# Side-chain swaps in a minibinder against a Rikenellaceae DUF1273 domain-containing protein

Target sequence: MRTGVLYGGEAETFGFGRTECAAFTGYRPAKFLAAFPQGDARQRVGELLRPVVAGLYDLGVRLFLSGMAEGFDLWAAAEVLALRDRGRCPDAAVAAVIPFRGQERGYAPASLDEYRFICARAVAVRVLSDRYYPECFYRRNDFLVDNASVVVGYYDGQRGGTAYTFRRAYSRGVPVVNICSGEPALFYP

Starting minibinder: MAEKLTEEQFKEHIEELREEISKIEDPKKRAKAERRLKELEKMKASEFTPLSIKIDAWIILGFL

The site on the DUF1273 protein combined a largely nonpolar helical face (Pro51, Val52, Gly55, Leu56, Leu59) with the strand residues Val150 and Val177. It also took in the target's helical Tyr170 and loop residues including Val61, Ser149, Pro175, Glu183 to Leu186, and Tyr188. The 64-residue binder approached mainly with helix 3.

All structures and binding effects were computed, not measured. Each variant was built on and compared with the incumbent, the best design up to that point.

## Lys28Glu and Ile59Trp

Binder Lys28, in helix 2, had no lasting target contact, while Ile59, in helix 3, rested on the target's Pro184 and Leu186. With Lys28Glu and Ile59Trp together, predicted binding deteriorated relative to the starting design.

The variant could not be placed reliably on the target. The indole may have been too bulky for this loop, but its effect could not be separated from the charge reversal. Neither swap was kept.

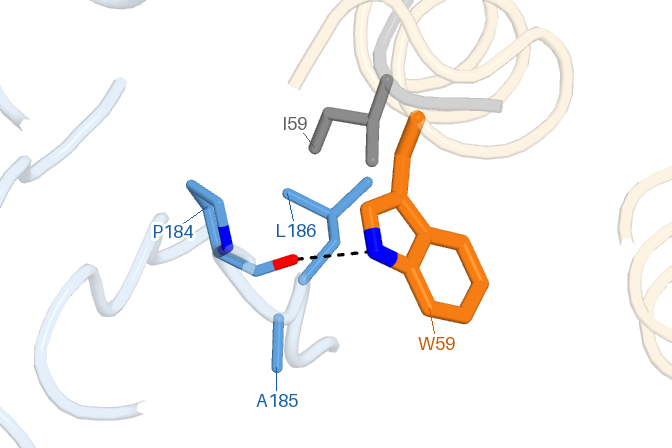
Ile59Trp beside target Pro184, Ala185 and Leu186, with the old side chain gray, the new one orange and target residues blue. The close-ups each come from a single predicted structure, whose polar contacts are dashed; the text goes by what most predictions agree on, which may be fewer bonds.

## Ile55Lys

Binder Ile55, in helix 3, lay against the target's Leu56, Leu59 and Val150. With Ile55Lys installed, the design was predicted to be a far inferior binder.

No dependable binding mode emerged, probably because a charged amine is costly to bury among aliphatic side chains. Isoleucine stayed.

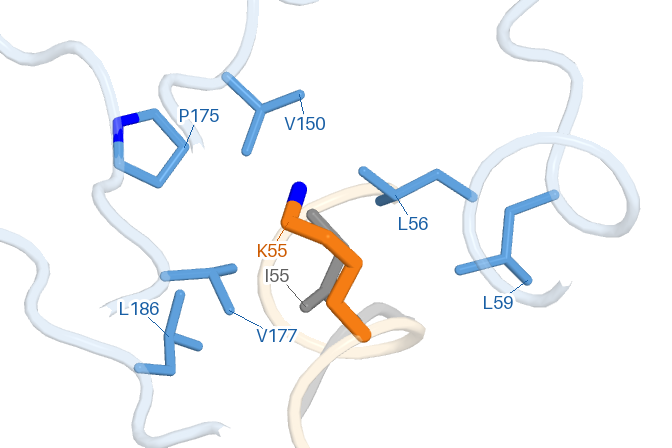
Ile55Lys laid onto the earlier design's pose, near target Leu56, Leu59 and Val150.

## Ile59Thr

This swap changed only binder Ile59, the partner of target Pro184 and Leu186. Under Ile59Thr, computed affinity moved downward.

The variant's position was uncertain. Threonine keeps isoleucine's branching but is smaller and carries a hydroxyl, so it likely offered the loop too little nonpolar surface. The swap was dropped.

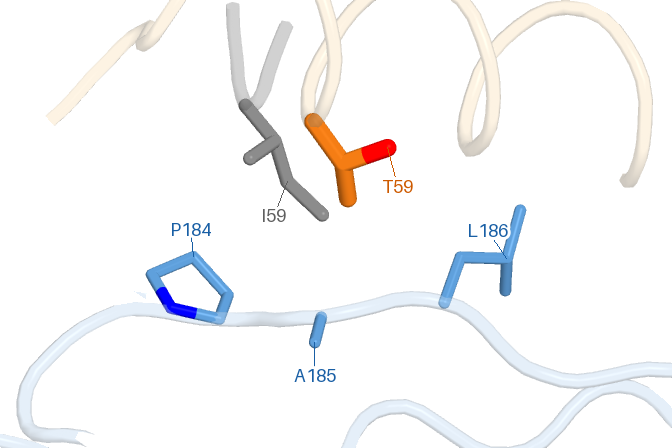
Ile59Thr next to target Pro184, Ala185 and Leu186.

## Ile59Leu and Phe63Ala

Binder Ile59 touched the target's Pro184 and Leu186, and Phe63, in the binder's terminal loop, touched target Pro51 and Pro184. The binder was modified through Ile59Leu and Phe63Ala, and its predicted affinity held roughly steady.

Binder Leu59 kept contact with target Pro184, Ala63 had no consistent partner, and the salt bridge from binder Lys32 to target Glu183 disappeared. Leucine seemed an adequate substitute and the phenyl ring dispensable, although opposing effects could have cancelled. The starting design remained the incumbent.

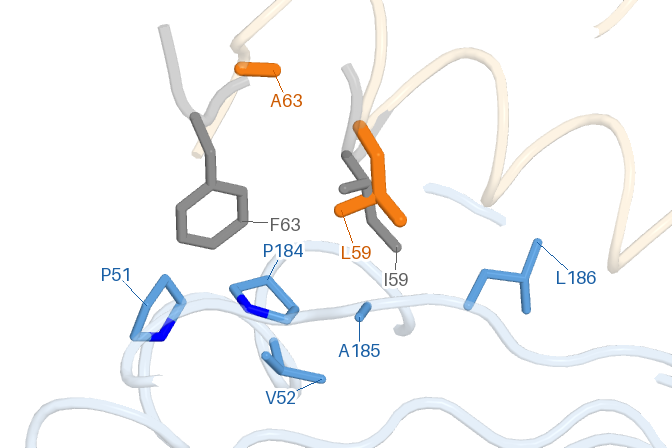
Ile59Leu and Phe63Ala with target Pro51, Val52, Pro184 and Leu186.

## Leu51Trp

Binder Leu51, early in helix 3, leaned on the target's Ser149. Leu51Trp was expected to strengthen the complex.

The tryptophan spread over target Thr19, Leu59, Val61 and Ser149, and hydrogen-bonded to both the side chain and backbone of Ser149. A broad ring with an NH donor probably suited this partly polar patch. Nearby contacts shifted, with binder Ile59 reaching target Val177 and binder Ile55 leaving target Leu56. This variant became the incumbent.

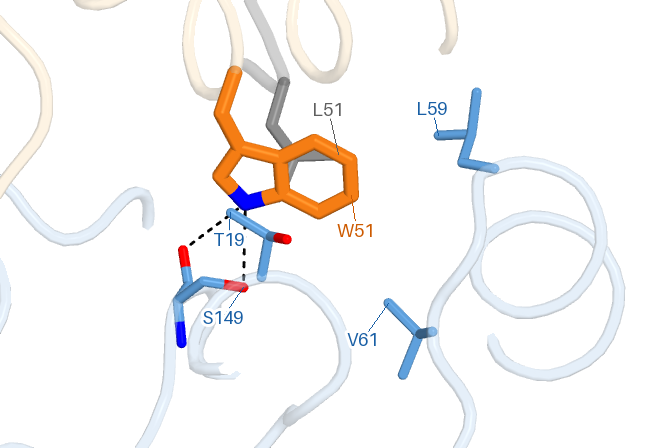
Leu51Trp among target Thr19, Leu59, Val61 and Ser149.

## Arg36Met

In the incumbent, binder Arg36 in helix 2 formed a salt bridge with target Glu183. Checked in silico, Arg36Met looked like a wash.

Methionine made no persistent target contact. Binder Lys32 also paired with that glutamate, which may have made the arginine redundant. The swap was not carried forward.

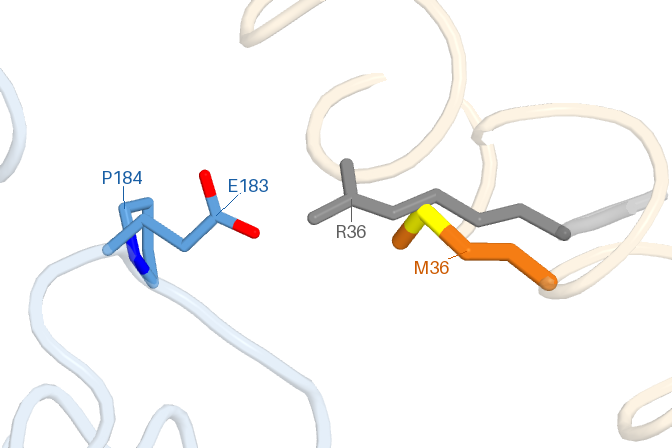
Arg36Met near target Glu183 and Pro184.

## Lys32Phe

Binder Lys32, a turn away in helix 2, was likewise salt-bridged to target Glu183. For Lys32Phe, modelled binding deteriorated relative to the incumbent.

The ring lay against the glutamate without offsetting its charge, and binder Arg36 lost its bridge as well. Leaving the carboxylate without either positive partner may explain the decline. The incumbent stood.

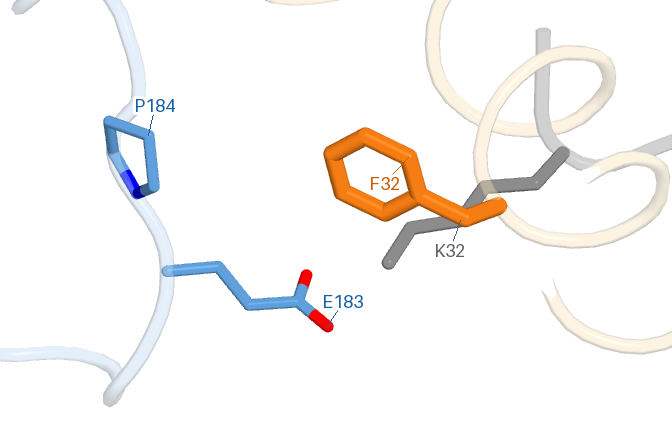
Lys32Phe beside target Glu183 and Pro184.

## Ile55Trp

Binder Ile55 now sat against the target's Pro175. With Ile55Trp in place, the model indicated a far inferior binder.

The complex had no trustworthy arrangement. Taken with the lysine result, this suggested a snug nonpolar space that accepted neither charge nor a large ring. Isoleucine was retained.

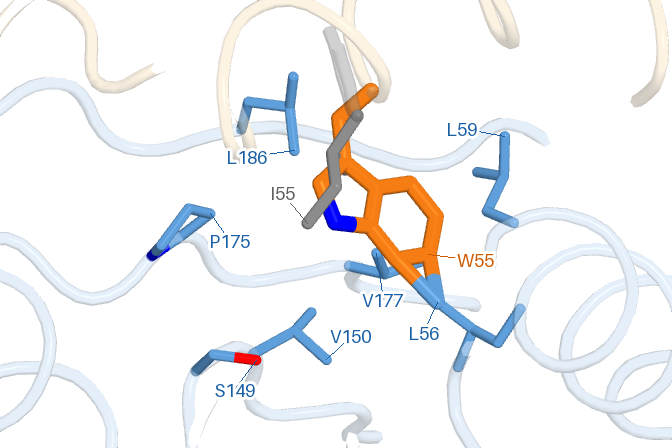
Ile55Trp among target Leu56, Leu59, Val150, Pro175 and Val177.

## Lys54Tyr

Binder Lys54, in helix 3, ran alongside the target's Leu59. Under Lys54Tyr, predicted affinity moved downward.

Tyrosine found no stable partner. Binder Trp51 lost target Leu59 and Val61 while gaining Pro175, and binder Phe48 met target Tyr188. The rigid ring perhaps could not follow lysine's flexible path, unsettling the neighbouring tryptophan. The swap was discarded.

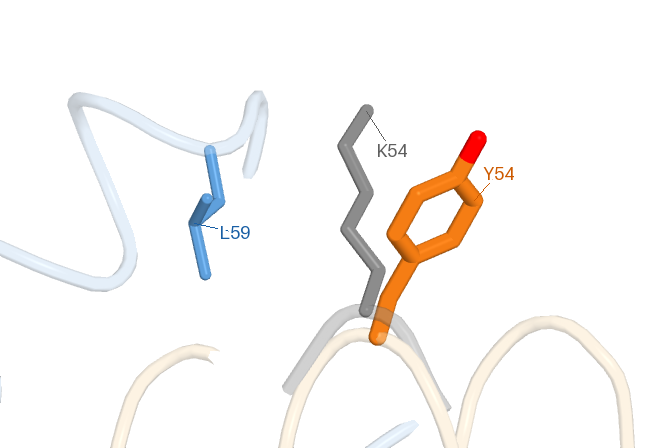
Lys54Tyr near target Leu59.

## Glu41Ala

Binder Glu41, in helix 2, made no sustained contact with the target. The binder was modified through Glu41Ala, and its computed affinity rose.

Alanine did not engage the target either, though a hydrogen bond appeared between binder Glu47 and target Tyr170. Contacts at the swapped position did not explain the gain, which may have been indirect. Ala41 joined Trp51 in the incumbent.

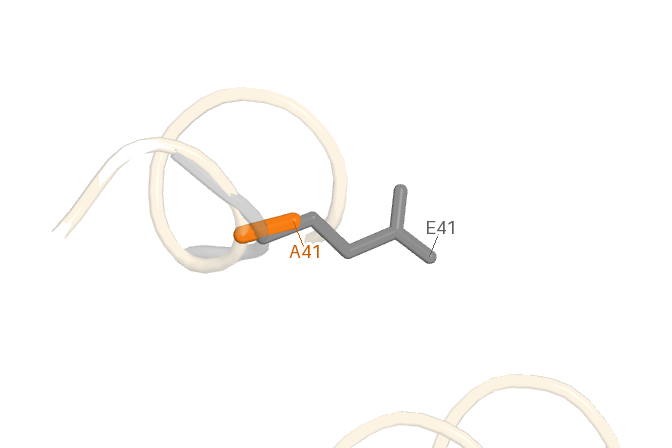
Glu41Ala, with no target residue close enough to be drawn.

## Lys32Ile and Trp51His

Binder Lys32 paired with target Glu183, while binder Trp51 covered target Thr19, Val61 and Ser149 and hydrogen-bonded to that serine. Lys32Ile with Trp51His was expected to weaken the complex greatly.

The new isoleucine made no steady contact. Histidine still touched target Thr19 and bonded to the Ser149 side chain, but lost Val61 and the backbone hydrogen bond. Binder Lys54 also left target Leu59. The smaller ring and the missing charge could both have contributed, and neither swap was kept.

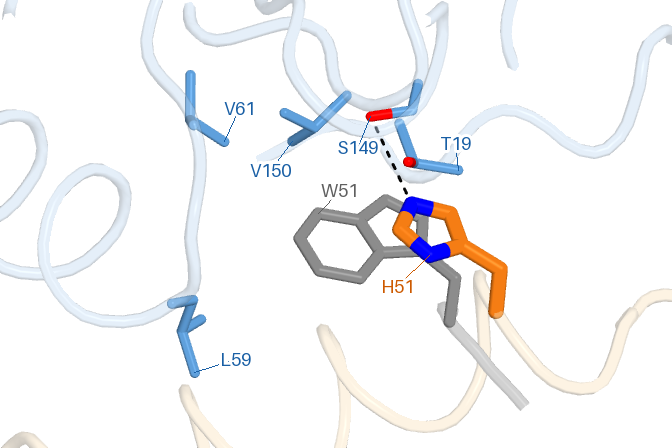
Trp51His with target Thr19, Leu59, Val61 and Ser149.

## Trp58Asn

Binder Trp58, in helix 3, lay across the target helix at Val52, Gly55, Leu56 and Leu59. Checked in silico, Trp58Asn looked like an upgrade.

Asparagine touched only target Leu59. Elsewhere, binder Arg36 gained a hydrogen bond to the backbone of target Pro184, a residue that binder Phe63 no longer touched. Binder Phe48 and Trp51 reached target Tyr188 and Pro175, respectively. Removing the bulky ring may have let the binder settle more favorably overall. Asn58 was carried forward.

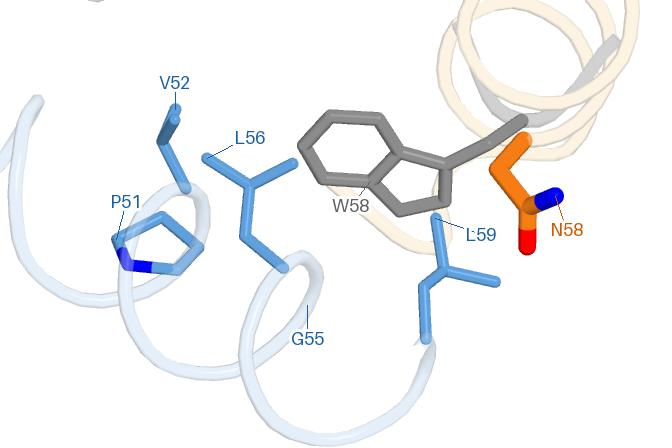
Trp58Asn facing target Val52, Gly55, Leu56 and Leu59.

## Trp51Tyr

Binder Trp51 now spanned target Leu59, Val61, Ser149 and Pro175, with its hydrogen bonds to Ser149 intact. For Trp51Tyr, predicted binding deteriorated sharply relative to the incumbent.

Tyrosine kept target Pro175 and a hydrogen bond to the Ser149 side chain, but lost Leu59, Val61 and the backbone bond. As with histidine, a single ring apparently could not reproduce the indole's reach and bonding geometry. Tryptophan stayed.

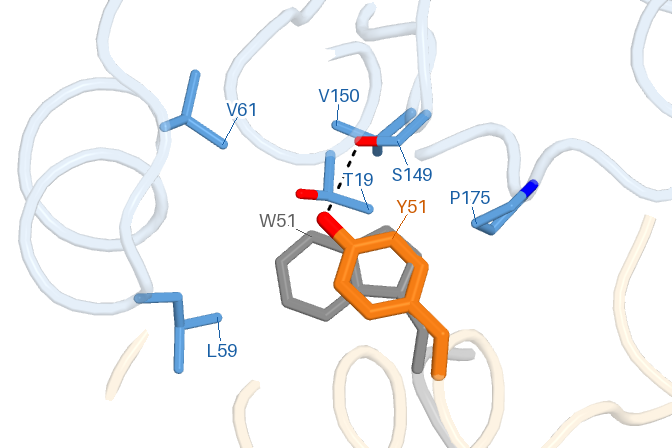
Trp51Tyr among target Leu59, Val61, Ser149 and Pro175.

## Ile59Met

Binder Ile59 nestled against target Val177, Pro184, Ala185 and Leu186. With Ile59Met installed, the design was modelled as an inferior binder.

Methionine touched the same residues, and binder Leu64 gained target Val52, so the contacts did not explain the loss. Across the swaps here, a branched aliphatic side chain seemed preferred, perhaps because it fills the space with less flexibility. The incumbent was unchanged.

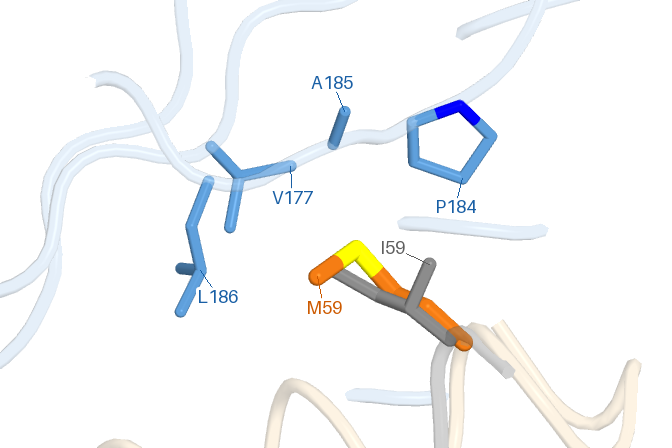
Ile59Met against target Val177, Pro184, Ala185 and Leu186.

## Lys32Asn and Asp56Glu

Binder Lys32 held its salt bridge to target Glu183, and binder Asp56, in helix 3, touched target Leu186. Under Lys32Asn and Asp56Glu, predicted affinity moved upward.

Asparagine only grazed target Glu183, while the longer glutamate kept target Leu186 and hydrogen-bonded to Tyr188. That added reach may have helped while binder Arg36 maintained its salt bridge, but neither swap was tested alone. Both were kept.

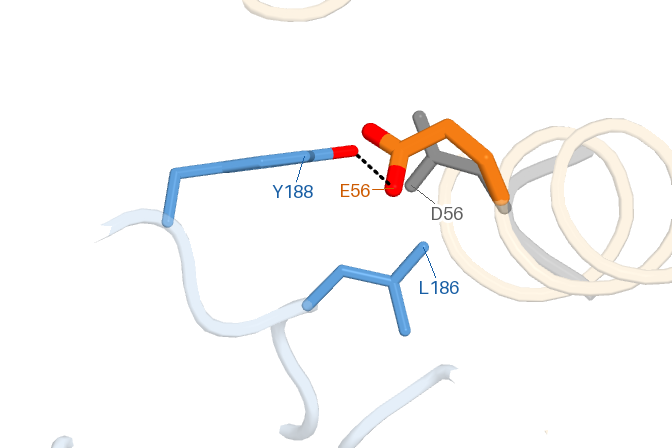
Asp56Glu beside target Leu186 and Tyr188.

## The resulting design

The best design carried Lys32Asn, Glu41Ala, Leu51Trp, Asp56Glu and Trp58Asn. It was predicted to bind far better than the start, with a confidently modelled interface.

Final sequence: MAEKLTEEQFKEHIEELREEISKIEDPKKRANAERRLKELAKMKASEFTPWSIKIEANIILGFL

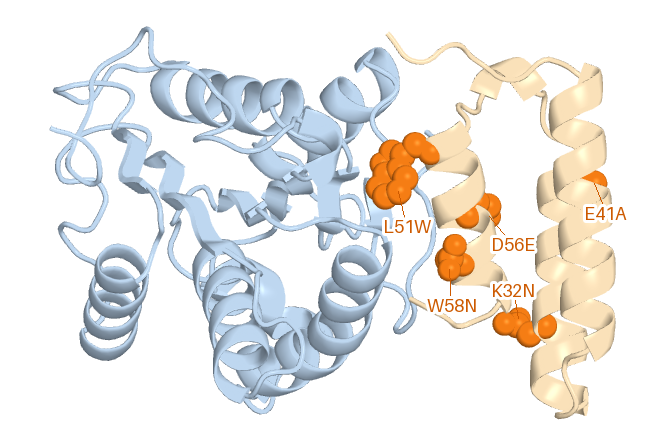
The whole final complex, with the target pale blue, the binder pale orange and side chains that differ from the start as orange spheres.

## What this target wanted from a binder

The predictions favored an interface carried by binder positions 51, 55 and 59 on helix 3. Position 51 did best with tryptophan, which covered nonpolar surface while hydrogen-bonding to target Ser149. Positions 55 and 59 suited isoleucine, with leucine apparently tolerated at 59. The swaps to avoid were smaller rings at 51, lysine or tryptophan at 55, tyrosine at 54, and threonine, methionine or possibly tryptophan at 59.

Around that core, the predictions favored asparagine over tryptophan at binder position 58, despite its smaller footprint, and alanine over glutamate at 41. Glutamate at 56, within reach of target Tyr188, was favored in combination with asparagine at 32. They also suggested keeping a positive side chain at binder position 32 or 36 to pair with target Glu183.